Side-chain changes in a minibinder against a Pseudomonas HPt protein

The target was a histidine-containing phosphotransfer (HPt) domain-containing protein from Pseudomonas.

Target sequence: MSGLKLIDEAVLERLAAETSNAMLERMINMFVLEAQRRMDAMLGKLAEMDCHGVEDEAHTLKSNAATFGANQLSALARELELACKRLDKERVAQLLPETEETLQETLAVYRQRFNIKQSA

Starting binder sequence: MSKAKEIVEMLKEGYSEEEIFDAVEELAKENPFVKKNPFFIKTLVKLAALTDDEEMIEFIEEVLDEVLKFFENGPEGSKEEFEELLERISQ

Co-folded model of the target and the binder:
């Protein structure tokens, strides 16, 4: 496991302290849905041989994950974005499963700690 | 046009994160809530800049507008009243 935390609790604590637990929960709900959508889009765009599409989605996921303290996920998304910029298709194919695995671990922690609504 | 609305328009126009954060820093000089809670405001801006979900963008616009209006003309409002505002708009 890398030296990065899966989730930086201090980020979440600061957001709640500056606002409220209800507001943090609402923002986490939105992040969970968006992060899964970005991952699904990257898998679909790779299947379509669209490296630029994967790059764009990875860029968004990198920044959103960092915003909520999901530092391992953010680091993987950054590596993925850079591999796409280099057109390194072998590295992209290697990174996507790792990123998906880390995403699911990350979202499981959020779902355990917050009341996450089922989306339509 | 309010400063919150200007920042939201910058998001829609595709300004960079850095440009938007510079605008937030200028807002902090004049807004006591932004000055005290810069992490929350920057978080909302980041989410709005990076999502393509119109419903999320509209929610973030509403939150920014309501929060900044709440503190625009007063000293620090009641923490209780602020929390009630956040609960209403987080529904």
């Amino acid at each position: 496991m890398s030296g990065l935390k899966l989730i930086d609790e201090a980020v979440l604590e600061r957001l709640a302290a500056e606002t409220s637990n209800a507001m943090l929960e609402r923002m986490i709900n939105m992040f969970v849905l968006e992060a899964q959508r970005r991952m699904d889009a990257m898998l679909g765009k790779l299947a379509e041989m669209d490296c630029h599409g994967v790059e764009d989605e990875a860029h968004t996921l990198k920044s959103n994950a960092a915003t909520f303290g999901a530092n391992q996920l953010s680091a993987l998304a950054r590596e993925l974005e850079l591999a796409c910029k280099r057109l390194d298709k072998e590295r992209v194919a290697q990174l996507l499963p790792e990123t998906e695995e880390t995403l699911q671990e990350t979202l499981a922690v959020y779902r355990q700690r917050f009341n996450i609504k089922q989306s339509a | 046009m309010s400063k919150a609305k200007e920042i939201v328009e910058m998001l829609k126009e595709g300004y960079s994160e850095e440009e938007i954060f510079d605008a937030v820093e200028e807002l902090a000089k004049e807004n006591p809530f932004v000055k005290k809670n810069p992490f929350f405001i920057k978080t909302l801006v980041k989410l709005a800049a990076l999502t393509d979900d119109e419903e999320m963008i509209e929610f973030i616009e509403e939150v920014l507008d309501e929060v900044l209006k709440f503190f625009e003309n007063g000293p620090e409002g009641s923490k209780e009243e602020f929390e009630e505002l956040l609960e209403r708009i987080s529904q």

All structures and binding outcomes described here were computed, and none was measured.

The first candidate introduced F40S and F59W into the starting binder, which served as the reference. Predicted affinity fell. Binder F40, in helix 3, had rested against target E18, T19, M23 and M27, while F59, in helix 4, had met target R26 and M30. The candidate could not be docked reliably. Serine probably left the methionines uncovered, although the bulkier tryptophan may also have interfered.

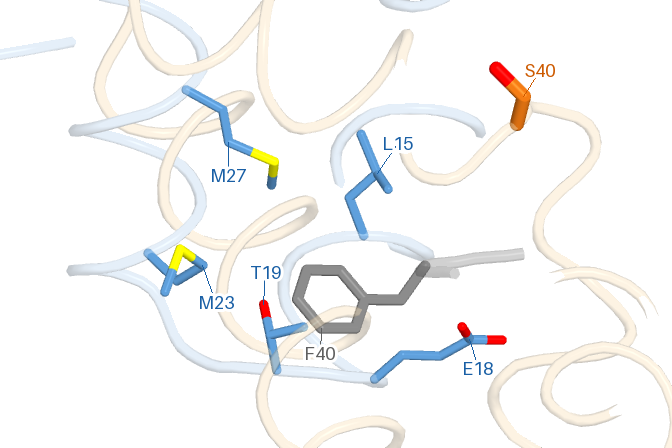
F40S, laid onto the earlier design's pose, near target L15, E18, T19, M23 and M27, with the old side chain gray, the new one orange and target residues blue. These views use one predicted model apiece and draw its polar contacts as dashes; the description keeps to bonds found in a majority of the models.

With D52K and D53Y, in the binder loop after helix 3, the modelled interface deteriorated. Both aspartates had formed salt bridges with target R37, and D52 also paired with R38 while lying near the like-charged E34. No dependable binding mode emerged, perhaps because the changes removed negative charge and brought a lysine toward the arginines.

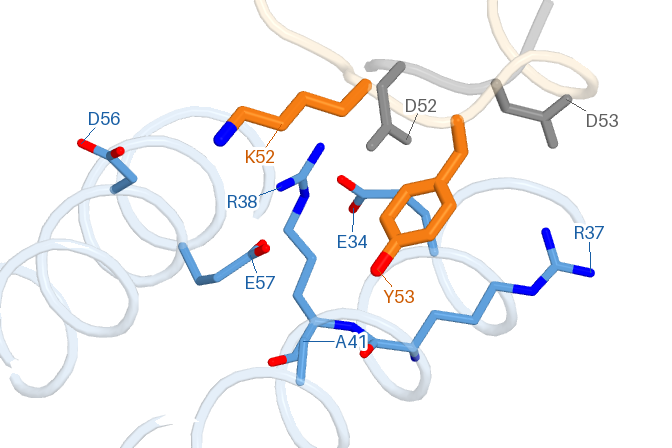
D52K and D53Y near target E34, R37 and R38.

L86M and E87K, in binder helix 5, left predicted affinity about level. The flexible methionine kept the leucine's contact with target T19 and also reached S20 and M23, while residue 87 only grazed target A22 with either charge. The added contacts brought no clear gain, and the reference stayed.

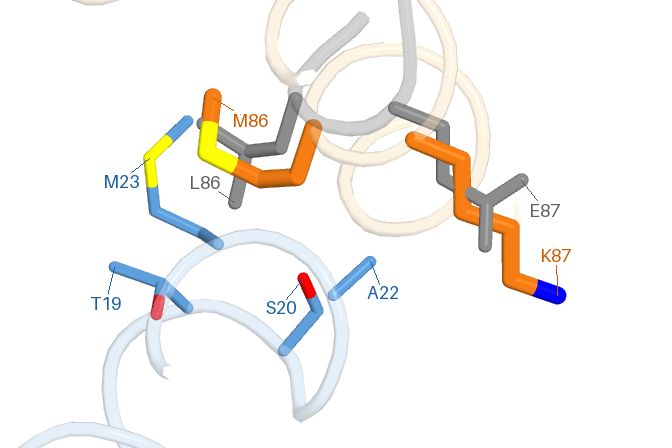
L86M and E87K near target T19, S20, A22 and M23.

The next candidate carried T43A alone, and predicted affinity rose sharply. In binder helix 3, the threonine had pressed against target L15 and T67, whereas alanine only brushed these residues and M27. Lost contact does not explain a gain, but removing a branched, polar side chain may have relieved crowding, and alanine also favors a helix. This candidate became the reference.

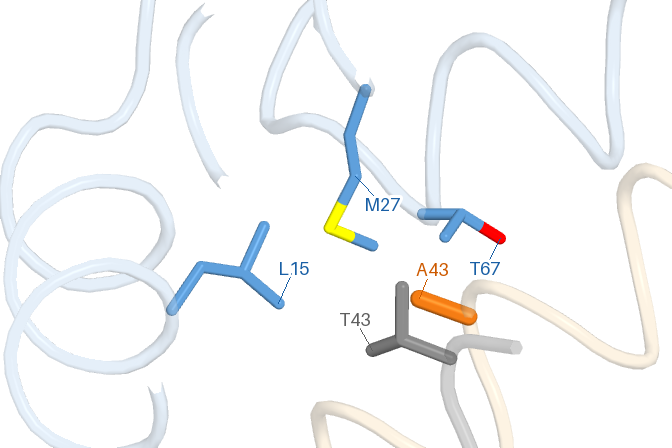
T43A near target L15, M27 and T67.

Combining P38E and L47F in binder helix 3 improved the modelled interface. Residue 38 remained at the margin, near target E18. L47 had contacted target M30 and F68, and the larger phenylalanine extended to F31, E34 and N64. The ring plausibly suited this largely hydrophobic patch, but replacing the proline could also have helped. Both changes were carried forward.

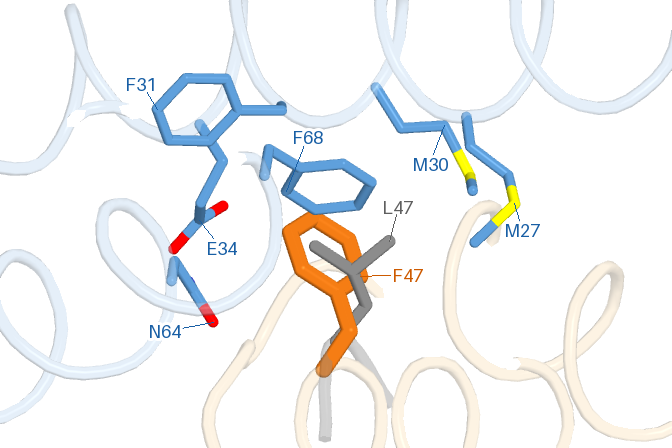
L47F near target M27, M30, F31, E34, N64 and F68.

Predicted affinity rose when K46N, L50F and I60L were made together. In binder helix 3, N46 kept the lysine's hydrogen bond to target T67 and added one to the backbone of S63, while F50 spread from the leucine's contact with target T60 onto H59 and S63. Residue 60, in helix 4, still met target M30. A short amide and a broad ring may have fitted this polar surface well, though no change was tested separately. All three entered the reference.

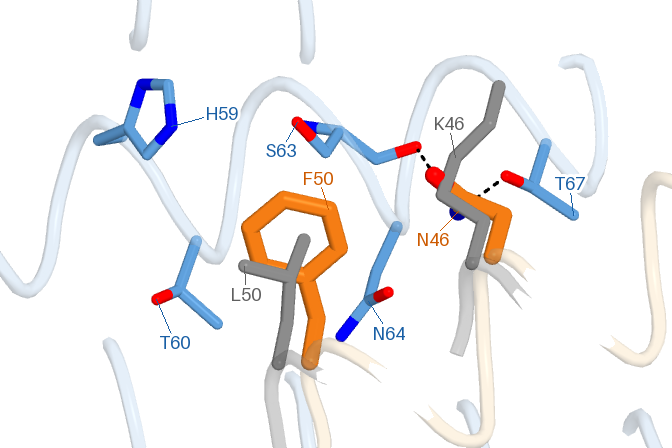
L50F and K46N near target H59, T60, S63, N64 and T67.

L44W with F47H, both in binder helix 3, caused a steep fall in predicted affinity. Tryptophan extended the leucine's contact with target M27 to M23 and M30. Histidine hydrogen-bonded to the target M27 backbone and stayed against M30, F31 and F68, but lost E34 and N64. The new contacts probably could not offset a polar ring in hydrophobic surroundings, crowding by tryptophan, or both.

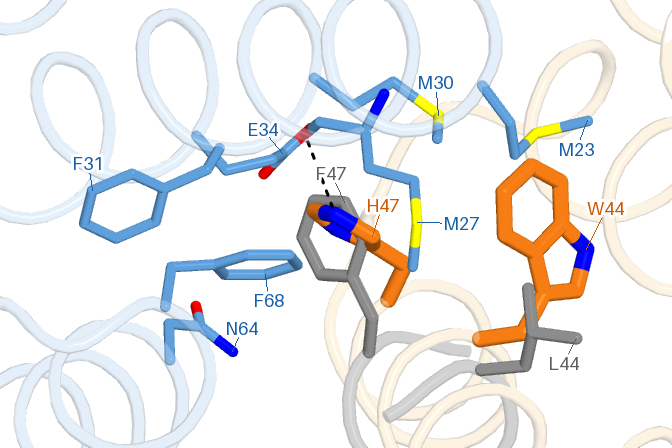
F47H and L44W near target M23, M27, M30, F31 and F68.

In the candidate with F47E and E87V, the modelled interface deteriorated severely, and the binder's placement became uncertain. Binder E87 had only skimmed target S20 and A22, so the likelier cause was position 47, where a charge replaced a ring nestled among target M30, F31 and F68, close to the acidic E34.

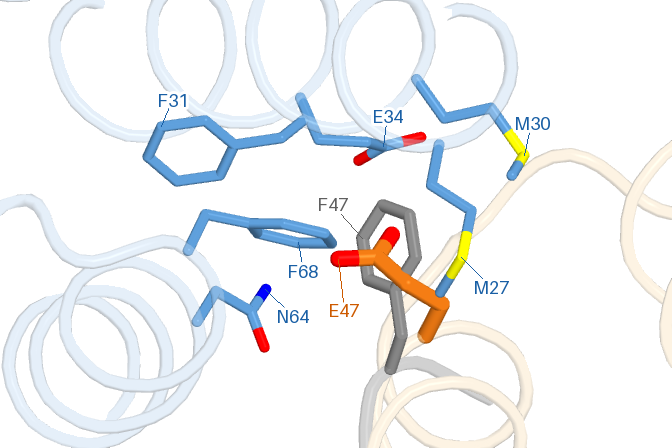
F47E near target M30, F31, E34 and F68.

K36F, F39W and D52Q together lowered predicted affinity greatly, leaving no credible model of the complex. Binder K36 had been peripheral, but F39, in helix 3, had lain against target V11, R14 and L15, with a backbone hydrogen bond to E18. Tryptophan may have been too large there, and neutral glutamine could not keep the salt bridge from binder D52 to target R38.

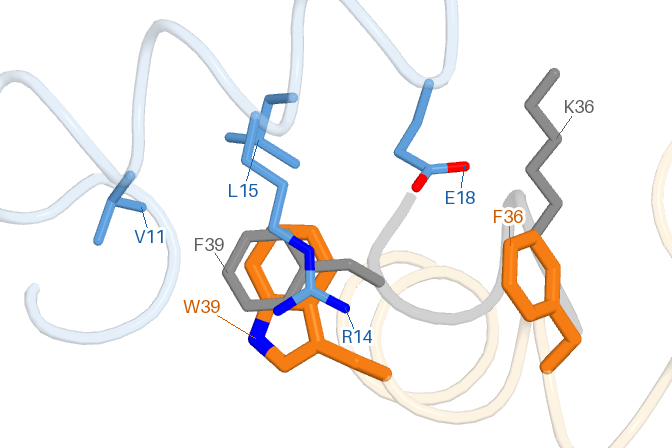
F39W and K36F near target V11, R14, L15 and E18.

The pair M56Y and S90E made the modelled interface much worse. Binder M56, in helix 4, had contacted target M30, L33 and E34, while S90, in helix 5, had met target M23 and made a backbone hydrogen bond with R26. Either larger replacement might have obstructed the fit, but the docking was too uncertain to tell.

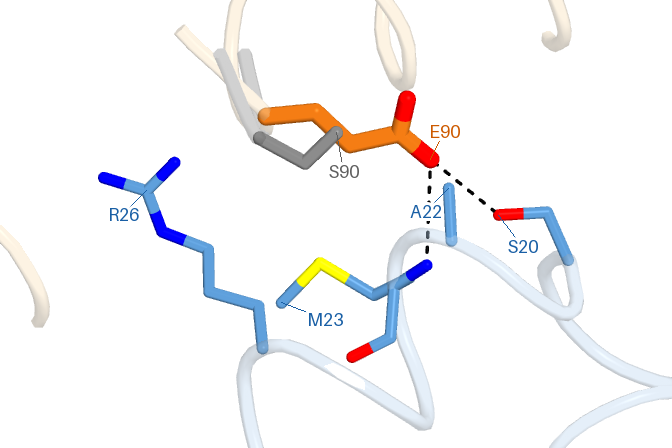
S90E near target S20, A22, M23 and R26.

When F40L was tested alone, predicted affinity dropped sharply. Leucine retained the contacts with target E18 and T19 but no longer reached M23 or M27. Nearby, binder L44 lost target M27, and binder F39 lost its hydrogen bond to target E18. Hydrophobicity alone was apparently insufficient, and the site seemed to need the reach of phenylalanine.

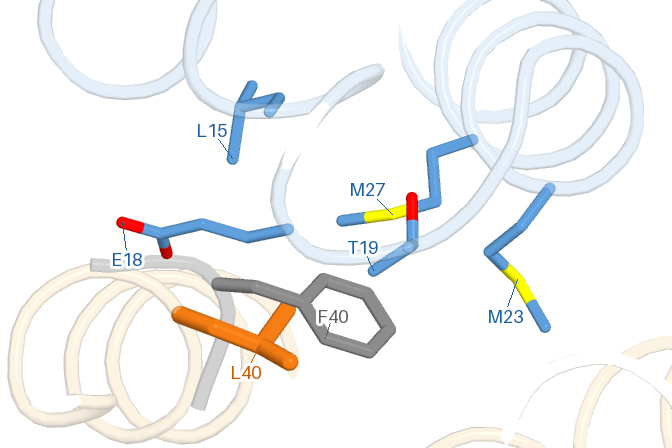
F40L near target L15, E18, T19, M23 and M27.

M56A with E87D produced little change in the modelled interface. Alanine gave up the methionine's contacts with target L33 and E34 and scarcely reached M30, while the shorter acid at binder position 87 gained a hydrogen bond to target S20. Either the effects cancelled or neither mattered much, and the reference was kept.

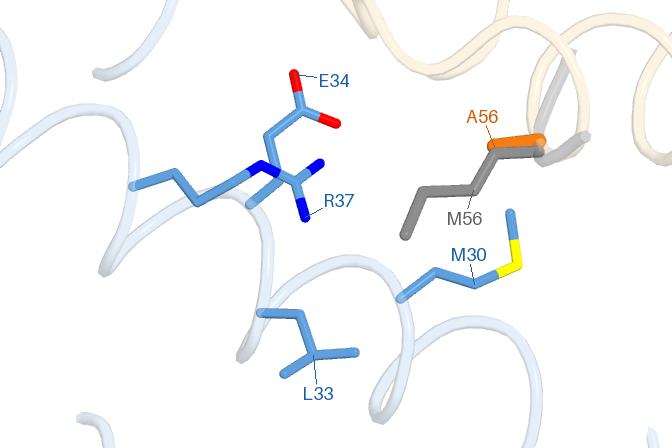
M56A near target M30, L33, E34 and R37.

Predicted affinity held steady with N37Y, in binder helix 3. Tyrosine leaned on target E18 as asparagine had, and its ring found no new partner. The change was not retained.

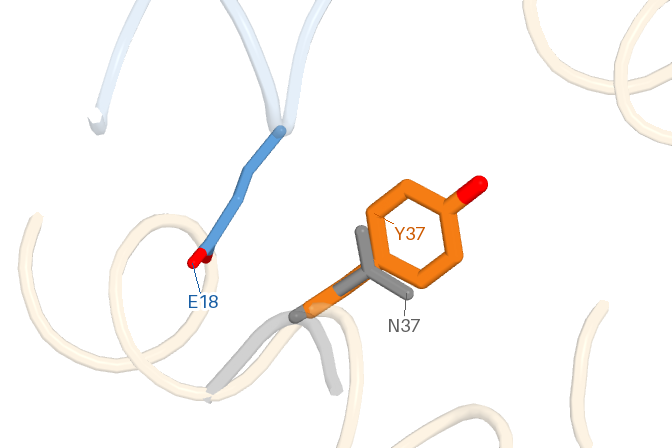
N37Y near target E18.

For F40H with D52Y, the modelled interface deteriorated heavily, and no trustworthy arrangement was found. Histidine put a smaller, polar ring where binder F40 had covered target M23 and M27, and tyrosine removed the charge that had paired with target R38. The result agreed with the sensitivity of position 40 without isolating it.

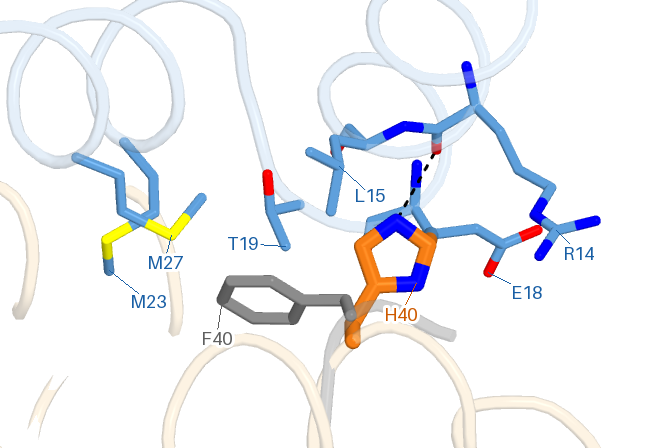
F40H near target E18, T19, M23 and M27.

A candidate combining F40L, E87H and S90D showed a large fall in predicted affinity and no well-defined binding mode. F40L had been damaging alone, so it could have accounted for much of the loss. The effects of the helix 5 changes, beside target S20, A22, M23 and R26, remained unclear.

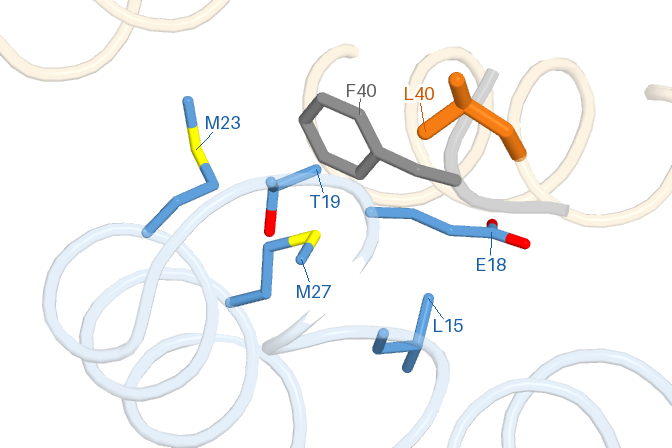
F40L near target L15, E18, T19, M23 and M27.

With F47L and E87D, the modelled interface improved. The restored leucine kept target M30, F31 and F68, gained M27, and withdrew from the polar E34 and N64. Binder D87 again hydrogen-bonded to target S20, and binder N46 gained a hydrogen bond to target N64. Neither change could be credited alone, but the earlier gain with L47F evidently did not mean that a ring was required. This candidate became the reference.

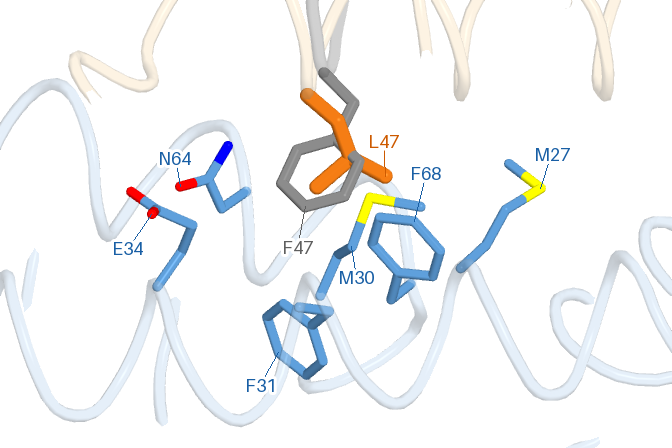
F47L near target M27, M30, F31, E34, N64 and F68.

That reference was the best design overall, with a confidently modelled interface and far higher predicted affinity than the start. It carried P38E, T43A, K46N, L50F, I60L and E87D, with position 47 back at leucine.

Final binder sequence: MSKAKEIVEMLKEGYSEEEIFDAVEELAKENPFVKKNEFFIKALVNLAAFTDDEEMIEFLEEVLDEVLKFFENGPEGSKEEFEELLDRISQ

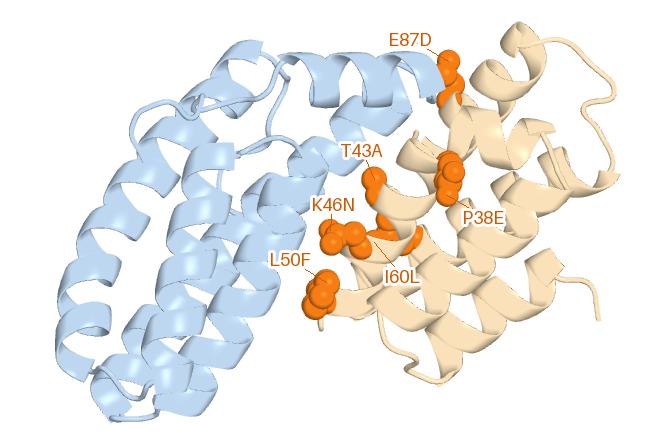
The whole final complex, with the target pale blue, the binder pale orange and side chains that differ from the start shown as orange spheres.

The predictions favored a binder that covered the target's hydrophobic face without crowding it. The clearest preferences were phenylalanine at binder position 40, reaching target M23 and M27, and a small alanine at 43, beside target L15 and T67. Position 47 favored leucine or phenylalanine against target M30, F31 and F68. Binder F39 covered target V11, R14 and L15, while binder L44, F59 and V63 helped enclose the target methionines.

Around this core, the favored design placed an asparagine at 46 to hydrogen-bond with target S63, N64 and T67, a phenylalanine at 50 against target H59 and T60, an acidic loop near target R37, and an aspartate at 87 beside target S20, although none was tested in isolation. The predictions argued against shrinking F40 and, less certainly because the changes came in groups, against polar residues at 40 or 47, bulkier residues at 39, 44, 56, 59 or 90, and loss of the loop's negative charge. Extra contacts alone did not reliably raise predicted affinity.